Researcher: How does a minibinder cover a site where greasy side chains on strands sit beside positive charges and exposed backbone? The target is the HTH LytTR-type domain-containing protein from Halalkalibacterium halodurans.

Target sequence: MKIPAVDSKGNVTLIDHEDILYIVTKIEKVYIHTADEACTPVRTLKEFESLLAQYGFERLDKSNVTNIGQIKYFDRRRRVAYFDKDKKGKWVGVSRRNMQKIRDQWFY

Starting binder: MKKEVKKFIEAVKKLKSSGQFQMLKEIVALAYLKYYRKKYSEKEAERKMRNFVKKVKDKKAFLKFLEELAKKNEKLLEEFAERYPPIVIEEVLQ

Predicted structure:
């Protein structure tokens, strides 16, 4: 699925859902995060939750909708999911009630 | 009516699925936002983009909006049509 958004250079682009790590709200704005970019879409977080559920995206807290298949490491104590094995890159928070959504697949 | 505007309107008429419509609508909404950021504050530009999204609920409303825009400010519609070239529209149609 292709998703229209404005990239970091201000250009309108189409993002493949396979390249999405997570979608987040910050200060009432929605951002689509890929490995290299944060892009601004038209849709809301709630709309993305419904739209992308079929592709293995899950809401992991109030502020994110995350591509579960892209998680590379999960810190259970801090409840933080990373998208790189080195834990140096992008990350999302996971609320206690949502930890069950990722319990069976991941790594430390 | 300019050639590029006519091509853009014909592409909208050819949209067959709700997914193609939604994608093109969102592309136009983002182009609308980018255009208004040049003239207004970010808050006002976003409000204008959101008003477009609310007003244009289906293909019929979209075509009506484009026809009205062509009458009131054809140059703005020409900029939309040129900025989002037929290749992007063809991807939506395929």
């Amino acid at each position: 699925m292709k998703i229209p958004a404005v990239d970091s250079k201000g250009n309108v682009t189409l993002i493949d859902h396979e390249d999405i790590l997570y979608i987040v709200t910050k200060i009432e704005k929605v951002y689509i995060h890929t490995a290299d970019e944060a892009c601004t879409p038209v849709r809301t977080l709630k709309e993305f939750e419904s739209l992308l559920a079929q592709y293995g995206f899950e809401r992991l807290d109030k502020s994110n909708v995350t591509n579960i298949g892209q998680i590379k490491y999960f810190d259970r104590r801090r409840r933080v999911a990373y998208f790189d094995k080195d834990k140096k890159g992008k990350w999302v928070g996971v609320s206690r009630r949502n930890m069950q959504k990722i319990r069976d697949q991941w790594f430390y | 009516m300019k050639k590029e505007v006519k091509k853009f309107i014909e592409a909208v008429k050819k949209l067959k699925s709700s997914g193609q419509f939604q994608m093109l609508k969102e592309i136009v909404a983002l182009a609308y936002l980018k255009y208004y950021r040049k003239k207004y504050s970010e808050k006002e530009a976003e409000r204008k983009m959101r008003n477009f999204v609310k007003k244009v609920k289906d293909k019929k409303a979209f075509l009506k909006f484009l026809e009205e825009l062509a009458k009131k400010n054809e140059k703005l519609l020409e900029e939309f049509a040129e900025r989002y070239p037929p290749i992007v529209i063809e991807e939506v149609l395929q």

Modeller: All structures and binding effects here are predicted, not measured. The target offers a nonpolar patch of P4, V6, V12, L14 and V42, with charged K2, K29 and R43 nearby. The binder lays helix 2 across it, using M23, I27 and L30. Binder E26 and E42 form salt bridges with target R43 and K29, respectively.

Researcher: What does E26V do to the starting binder?

Modeller: Predicted binding is greatly reduced. The glutamate, in helix 2, lies against target P4, V42 and R43 and pairs with the charge of R43. With valine, the binder has no reliable placement. A short, neutral side chain probably lacks both the reach and the charge this spot needs.

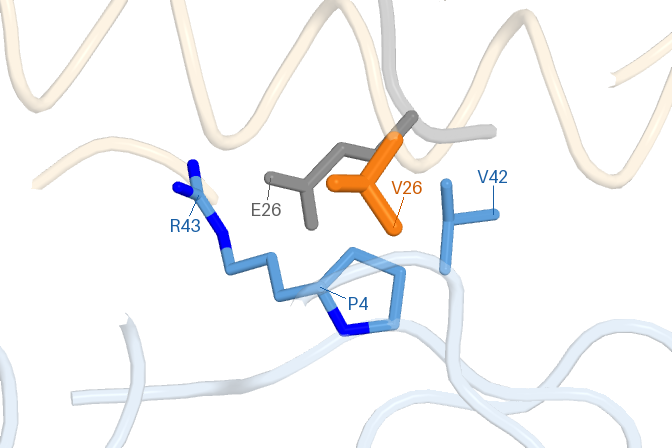
E26V beside target P4, V42 and R43, with the old side chain gray, the new one orange and target residues blue. Here and below, any dashes link polar atoms that lie close in one sampled model; the text goes by what most predictions agree on, which may be fewer bonds.

Researcher: And K34V, further along helix 2?

Modeller: That variant is predicted to bind much more tightly. The lysine touches target G10 and hydrogen-bonds to its backbone, whereas valine rests against target V6. Extending the nonpolar contact plausibly gains more than a hydrogen bond from a flexible lysine, for which water competes. This becomes the best design so far.

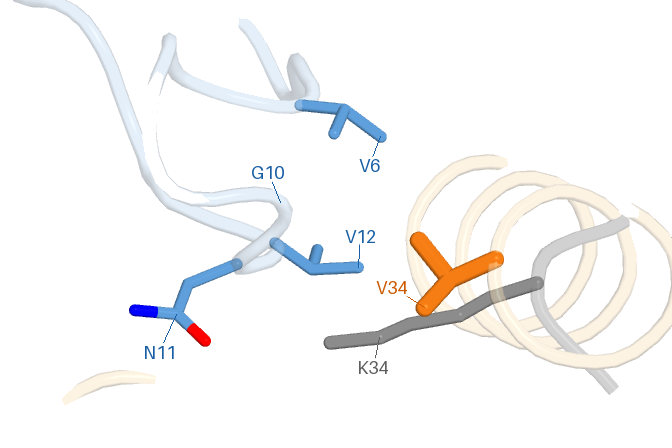
K34V with target V6, G10, N11 and V12.

Researcher: With V34 in place, what about K38R?

Modeller: Predicted binding is essentially unchanged. Neither residue at this helix 2 position keeps contact with the target, and both are positive. K38 stays.

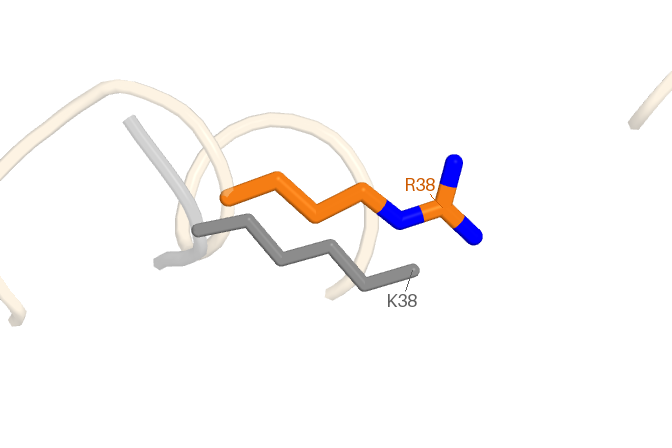
K38R, with no target residue near enough to draw.

Researcher: What happens with a larger side chain in helix 2, A31Y?

Modeller: It comes out about level in the prediction. Alanine only grazes target V12, and tyrosine does no more despite its ring. A salt bridge appears elsewhere, between binder E46 and target K29, without a net benefit. The mutation is not kept.

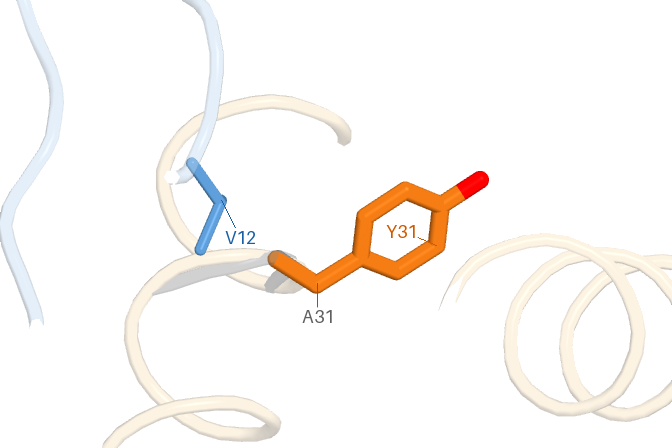
A31Y next to target V12.

Researcher: How does E91T fare, over in helix 5?

Modeller: Predicted affinity is about the same. In the best design so far, E91 leans on target L14, while threonine makes no lasting contact. That contact seems to contribute little. E91 remains.

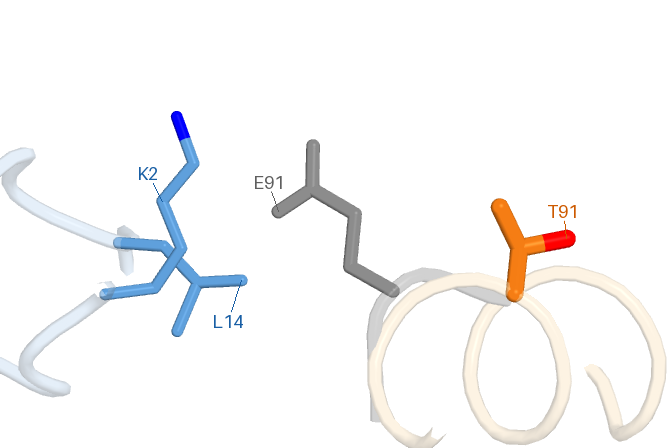
E91T with target K2 and L14.

Researcher: What about E26I?

Modeller: It is a far poorer predicted binder. The glutamate's packing and its salt bridge to target R43 give way to a complex with no dependable arrangement. Isoleucine offers more nonpolar surface than valine, so greasiness alone apparently cannot replace the glutamate. Both also branch close to the backbone, which helices tend to dislike.

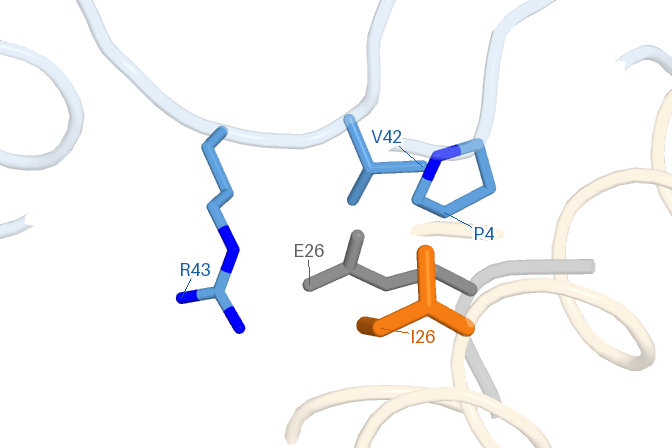
E26I beside target P4, V42 and R43.

Researcher: And A29R, a turn along the same helix?

Modeller: Predicted affinity is much lower. Alanine just brushes target V42, and with arginine the binder cannot be placed with confidence. There may be too little room for a long, charged side chain beside that valine. A29 is retained.

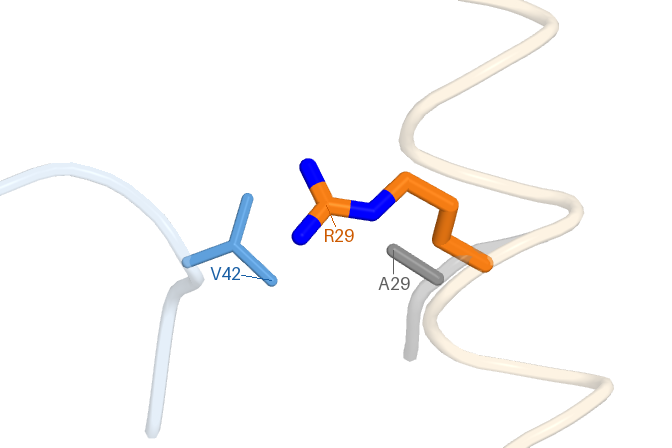
A29R next to target V42.

Researcher: E91D shortens a side chain but keeps its charge. What follows?

Modeller: Predicted binding is effectively unchanged. Aspartate, like threonine, gives up the contact with target L14, which again suggests that it is dispensable. The best design so far still carries only K34V.

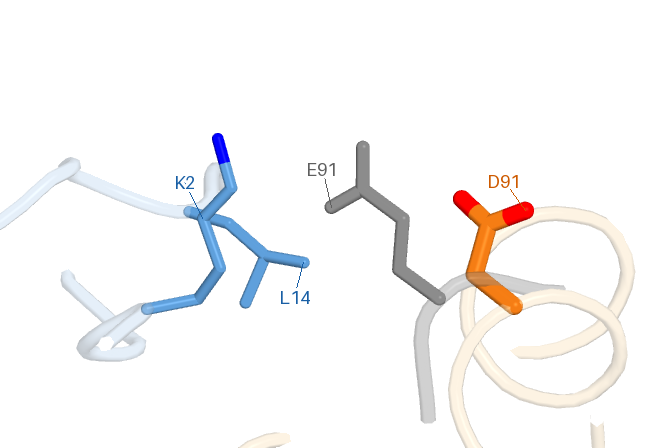
E91D with target K2 and L14.

Researcher: How does a trial combining K14R, M23L, L33Q and A45G turn out?

Modeller: Predicted binding is improved. In helix 2, M23 lies against target K2 and P4 at this stage, and leucine keeps only P4. Binder position 33 trades a faint touch on target T40 for one on V6. Binder positions 14, in helix 1, and 45, in helix 3, have no stable target contact before or after. These contacts don't explain the gain, and no single mutation can take the credit. All four join K34V in the best design so far.

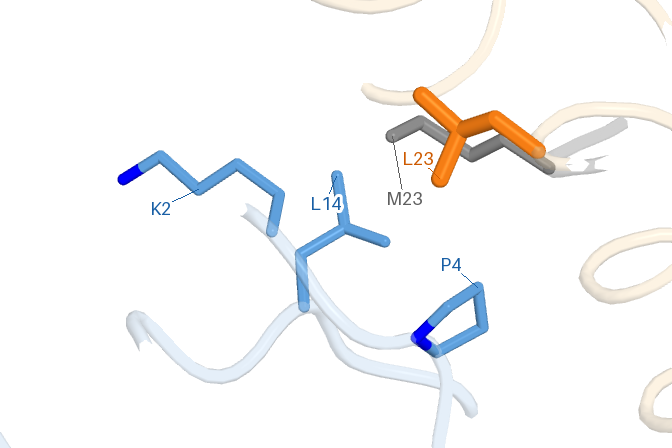
M23L with target K2, P4 and L14.

Researcher: From that design, what does E67L do?

Modeller: It is predicted to bind far more weakly. E67, in helix 4, has no persistent contact with the target, yet the leucine variant finds no convincing bound position. The contacts offer no explanation, though replacing a charge with a greasy group might disturb the binder's own fold. E67 stays.

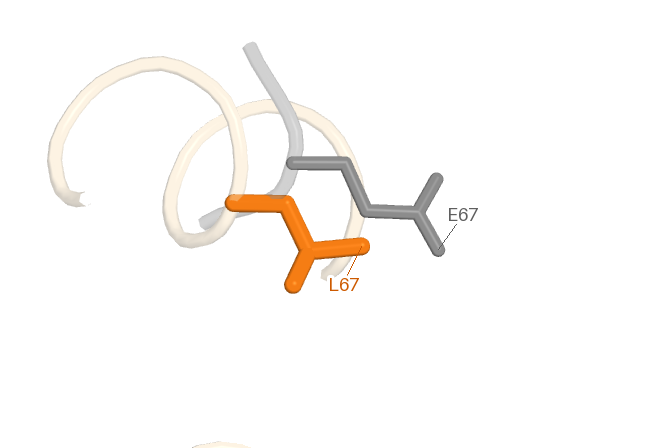
E67L laid onto the earlier design's pose, with no target residue close enough to show.

Researcher: What about Q33Y, R37K, L76A and A81G together?

Modeller: They come out behind in the prediction. Where glutamine only skims target V6, Y33 sits against V6 and T40 and hydrogen-bonds to target K29. Binder position 37 loses its light touch on target V6 and G10, and binder V88 replaces I87 against target L14. Positions 76 and 81, in helix 5, hold no target contact either way. Trimming them may weaken that helix enough to outweigh the tyrosine's contacts, but the trial cannot separate the effects. None is kept.

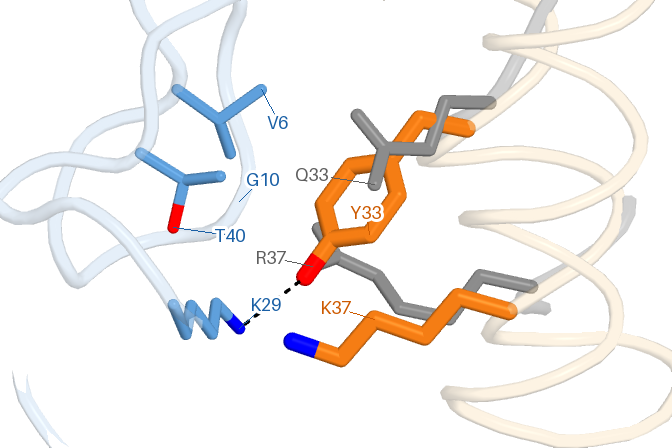
Q33Y and R37K with target V6, G10, K29 and T40.

Researcher: And A61S, in helix 4?

Modeller: Predicted affinity stays about where it is. Neither alanine nor serine engages the target, and the added hydroxyl seems to be tolerated. The design keeps A61.

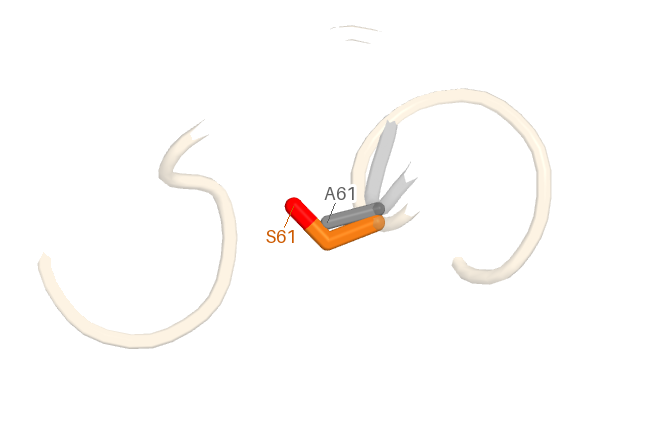
A61S, with no target residue within drawing distance.

Researcher: R14K, L23M, Q33L and V34K all restore starting residues. What is the result?

Modeller: Predicted binding is sharply reduced. K34 regains its hydrogen bond to the target's G10 backbone and adds one to N11, but the valine's contact with target V6 is gone. M23 meets target K2 instead of P4, L33 grazes target V6 and T40, and binder position 14 stays out of contact. Elsewhere, binder I27 and I87 lose target L14, and binder M49 loses target V42. Together with K34V alone, this suggests that nonpolar packing outweighs those hydrogen bonds, although the other reversions may share the blame. The set is dropped.

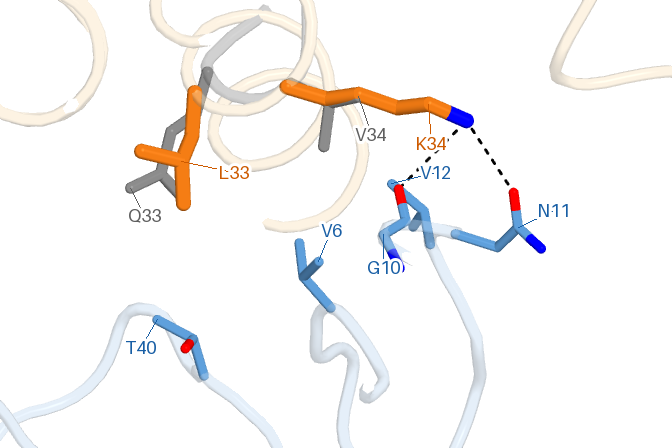
V34K and Q33L with target V6, G10, N11, V12 and T40.

Researcher: What comes of L30F, A31R, E42S and V53H?

Modeller: That combination falls far behind in the prediction, with no trustworthy placement. Beforehand, L30 nestles among target P4, A5, V6, V12 and V42, and binder E42 pairs with target K29. Binder A31 and V53 lightly touch target V12 and V42, respectively. Phenylalanine could crowd the middle of the interface, serine removes a charge partner, and arginine and histidine bring polar groups near the greasy patch. Any of these might be responsible, and none is carried forward.

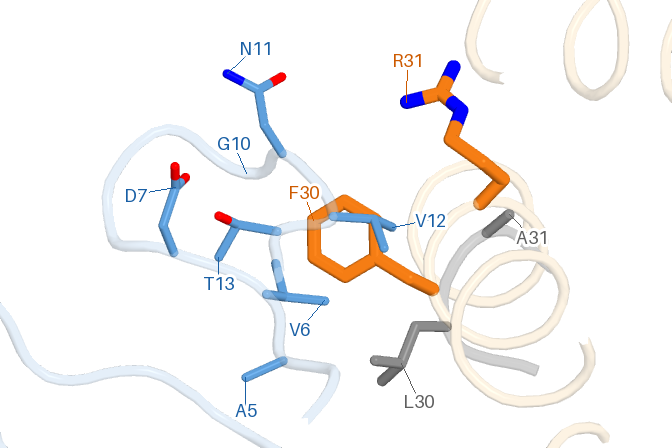
L30F and A31R laid onto the earlier design's pose, with target residues including A5, V6 and V12.

Researcher: How about L24V, R37K, K64E and L76A?

Modeller: Predicted affinity is far lower, and the bound arrangement becomes uncertain. Of the original residues, only R37 reaches the target, glancing off V6 and G10, so direct contacts explain little. Shrinking the leucines in helices 2 and 5 might loosen the binder's internal packing. R37K and L76A also occur in the Q33Y trial, but neither appears alone. The best design so far stands.

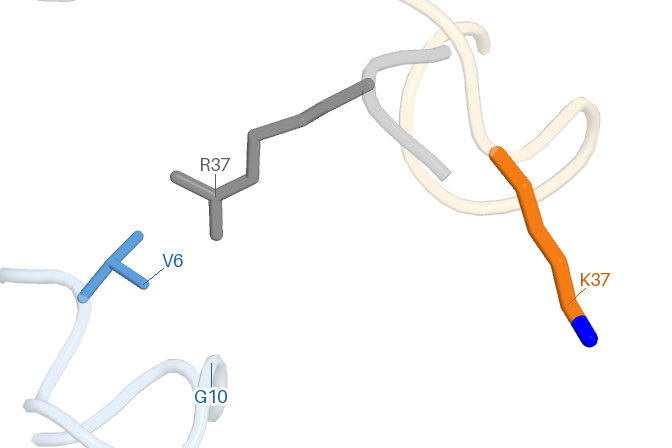
R37K laid onto the earlier design's pose, near target V6 and G10.

Researcher: What do the aromatic mutations E26Y, I27F, R37F and E91W do as a group?

Modeller: They make a much poorer predicted binder, with no well-defined position on the target. They replace the salt bridge partner of target R43, the isoleucine against target P4 and L14, the arginine near target V6 and G10, and the glutamate on target L14. Losing E26 could be enough, judging by its single mutations, though the bulky rings may also fit badly. All are discarded.

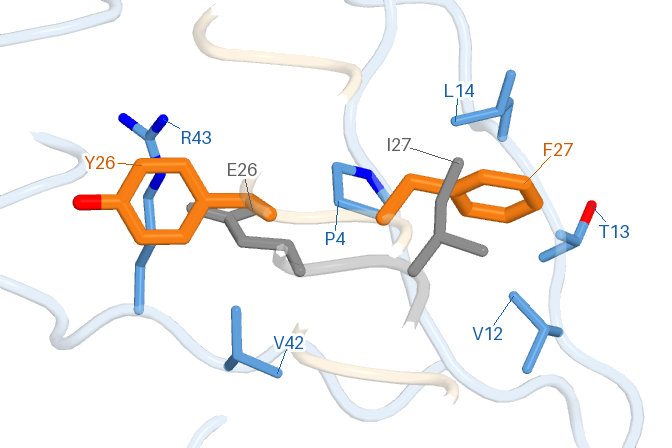
E26Y and I27F with target P4, V12, T13, L14, V42 and R43.

Researcher: And R50F, in helix 3?

Modeller: It is predicted to bind much more weakly. Arginine hydrogen-bonds to the backbone of target V42, in a loop. The phenylalanine ring cannot do that and finds no lasting contact. The binder shifts, so that its M49 leaves target V42 and its I87 and E91 leave target L14. A new salt bridge from binder E46 to target K29 does not compensate. R50 probably helps hold the binder in register, and it stays.

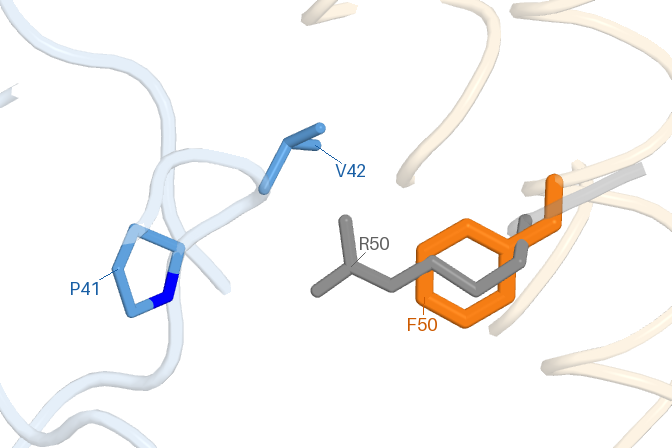
R50F beside target P41 and V42.

Researcher: Which design is best overall?

Modeller: The one carrying K14R, M23L, L33Q, K34V and A45G. Its predicted binding is greatly improved over the start, and its interface is modelled with confidence.

Final sequence: MKKEVKKFIEAVKRLKSSGQFQLLKEIVALAYQVYYRKKYSEKEGERKMRNFVKKVKDKKAFLKFLEELAKKNEKLLEEFAERYPPIVIEEVLQ

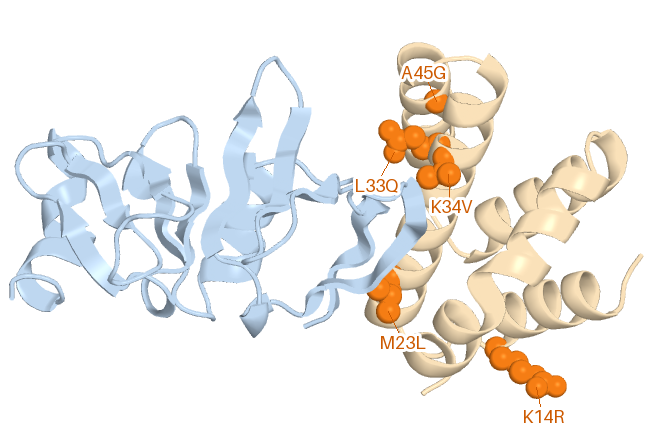
The final complex, with the target pale blue, the binder pale orange and side chains that differ from the start as orange spheres.

Researcher: So what does this target want from a binder?

Modeller: The predictions favor an aliphatic face on helix 2, with L23 on target P4, I27 on P4 and L14, L30 amid the patch, and V34 on V6. Of these, only valine's advantage over lysine is shown in isolation. Binder M49, Y84 and I87 extend the cover to target V42, V12 and L14, respectively.

They also favor specific polar partners, namely glutamate at binder position 26 for target R43 and arginine at 50 for the target's V42 backbone. Binder E42 pairs with target K29, though its separate worth is unknown. Binder positions 31, 38, 61 and 91 tolerate the single mutations tried, without gain.

The predictions argue against nonpolar replacements for binder E26 or R50, arginine at 29, lysine at 34 and leucine at 67. Less certainly, since the evidence comes from combined mutations, they discourage aromatic bulk at 27 and 30 and smaller replacements for leucines away from the interface.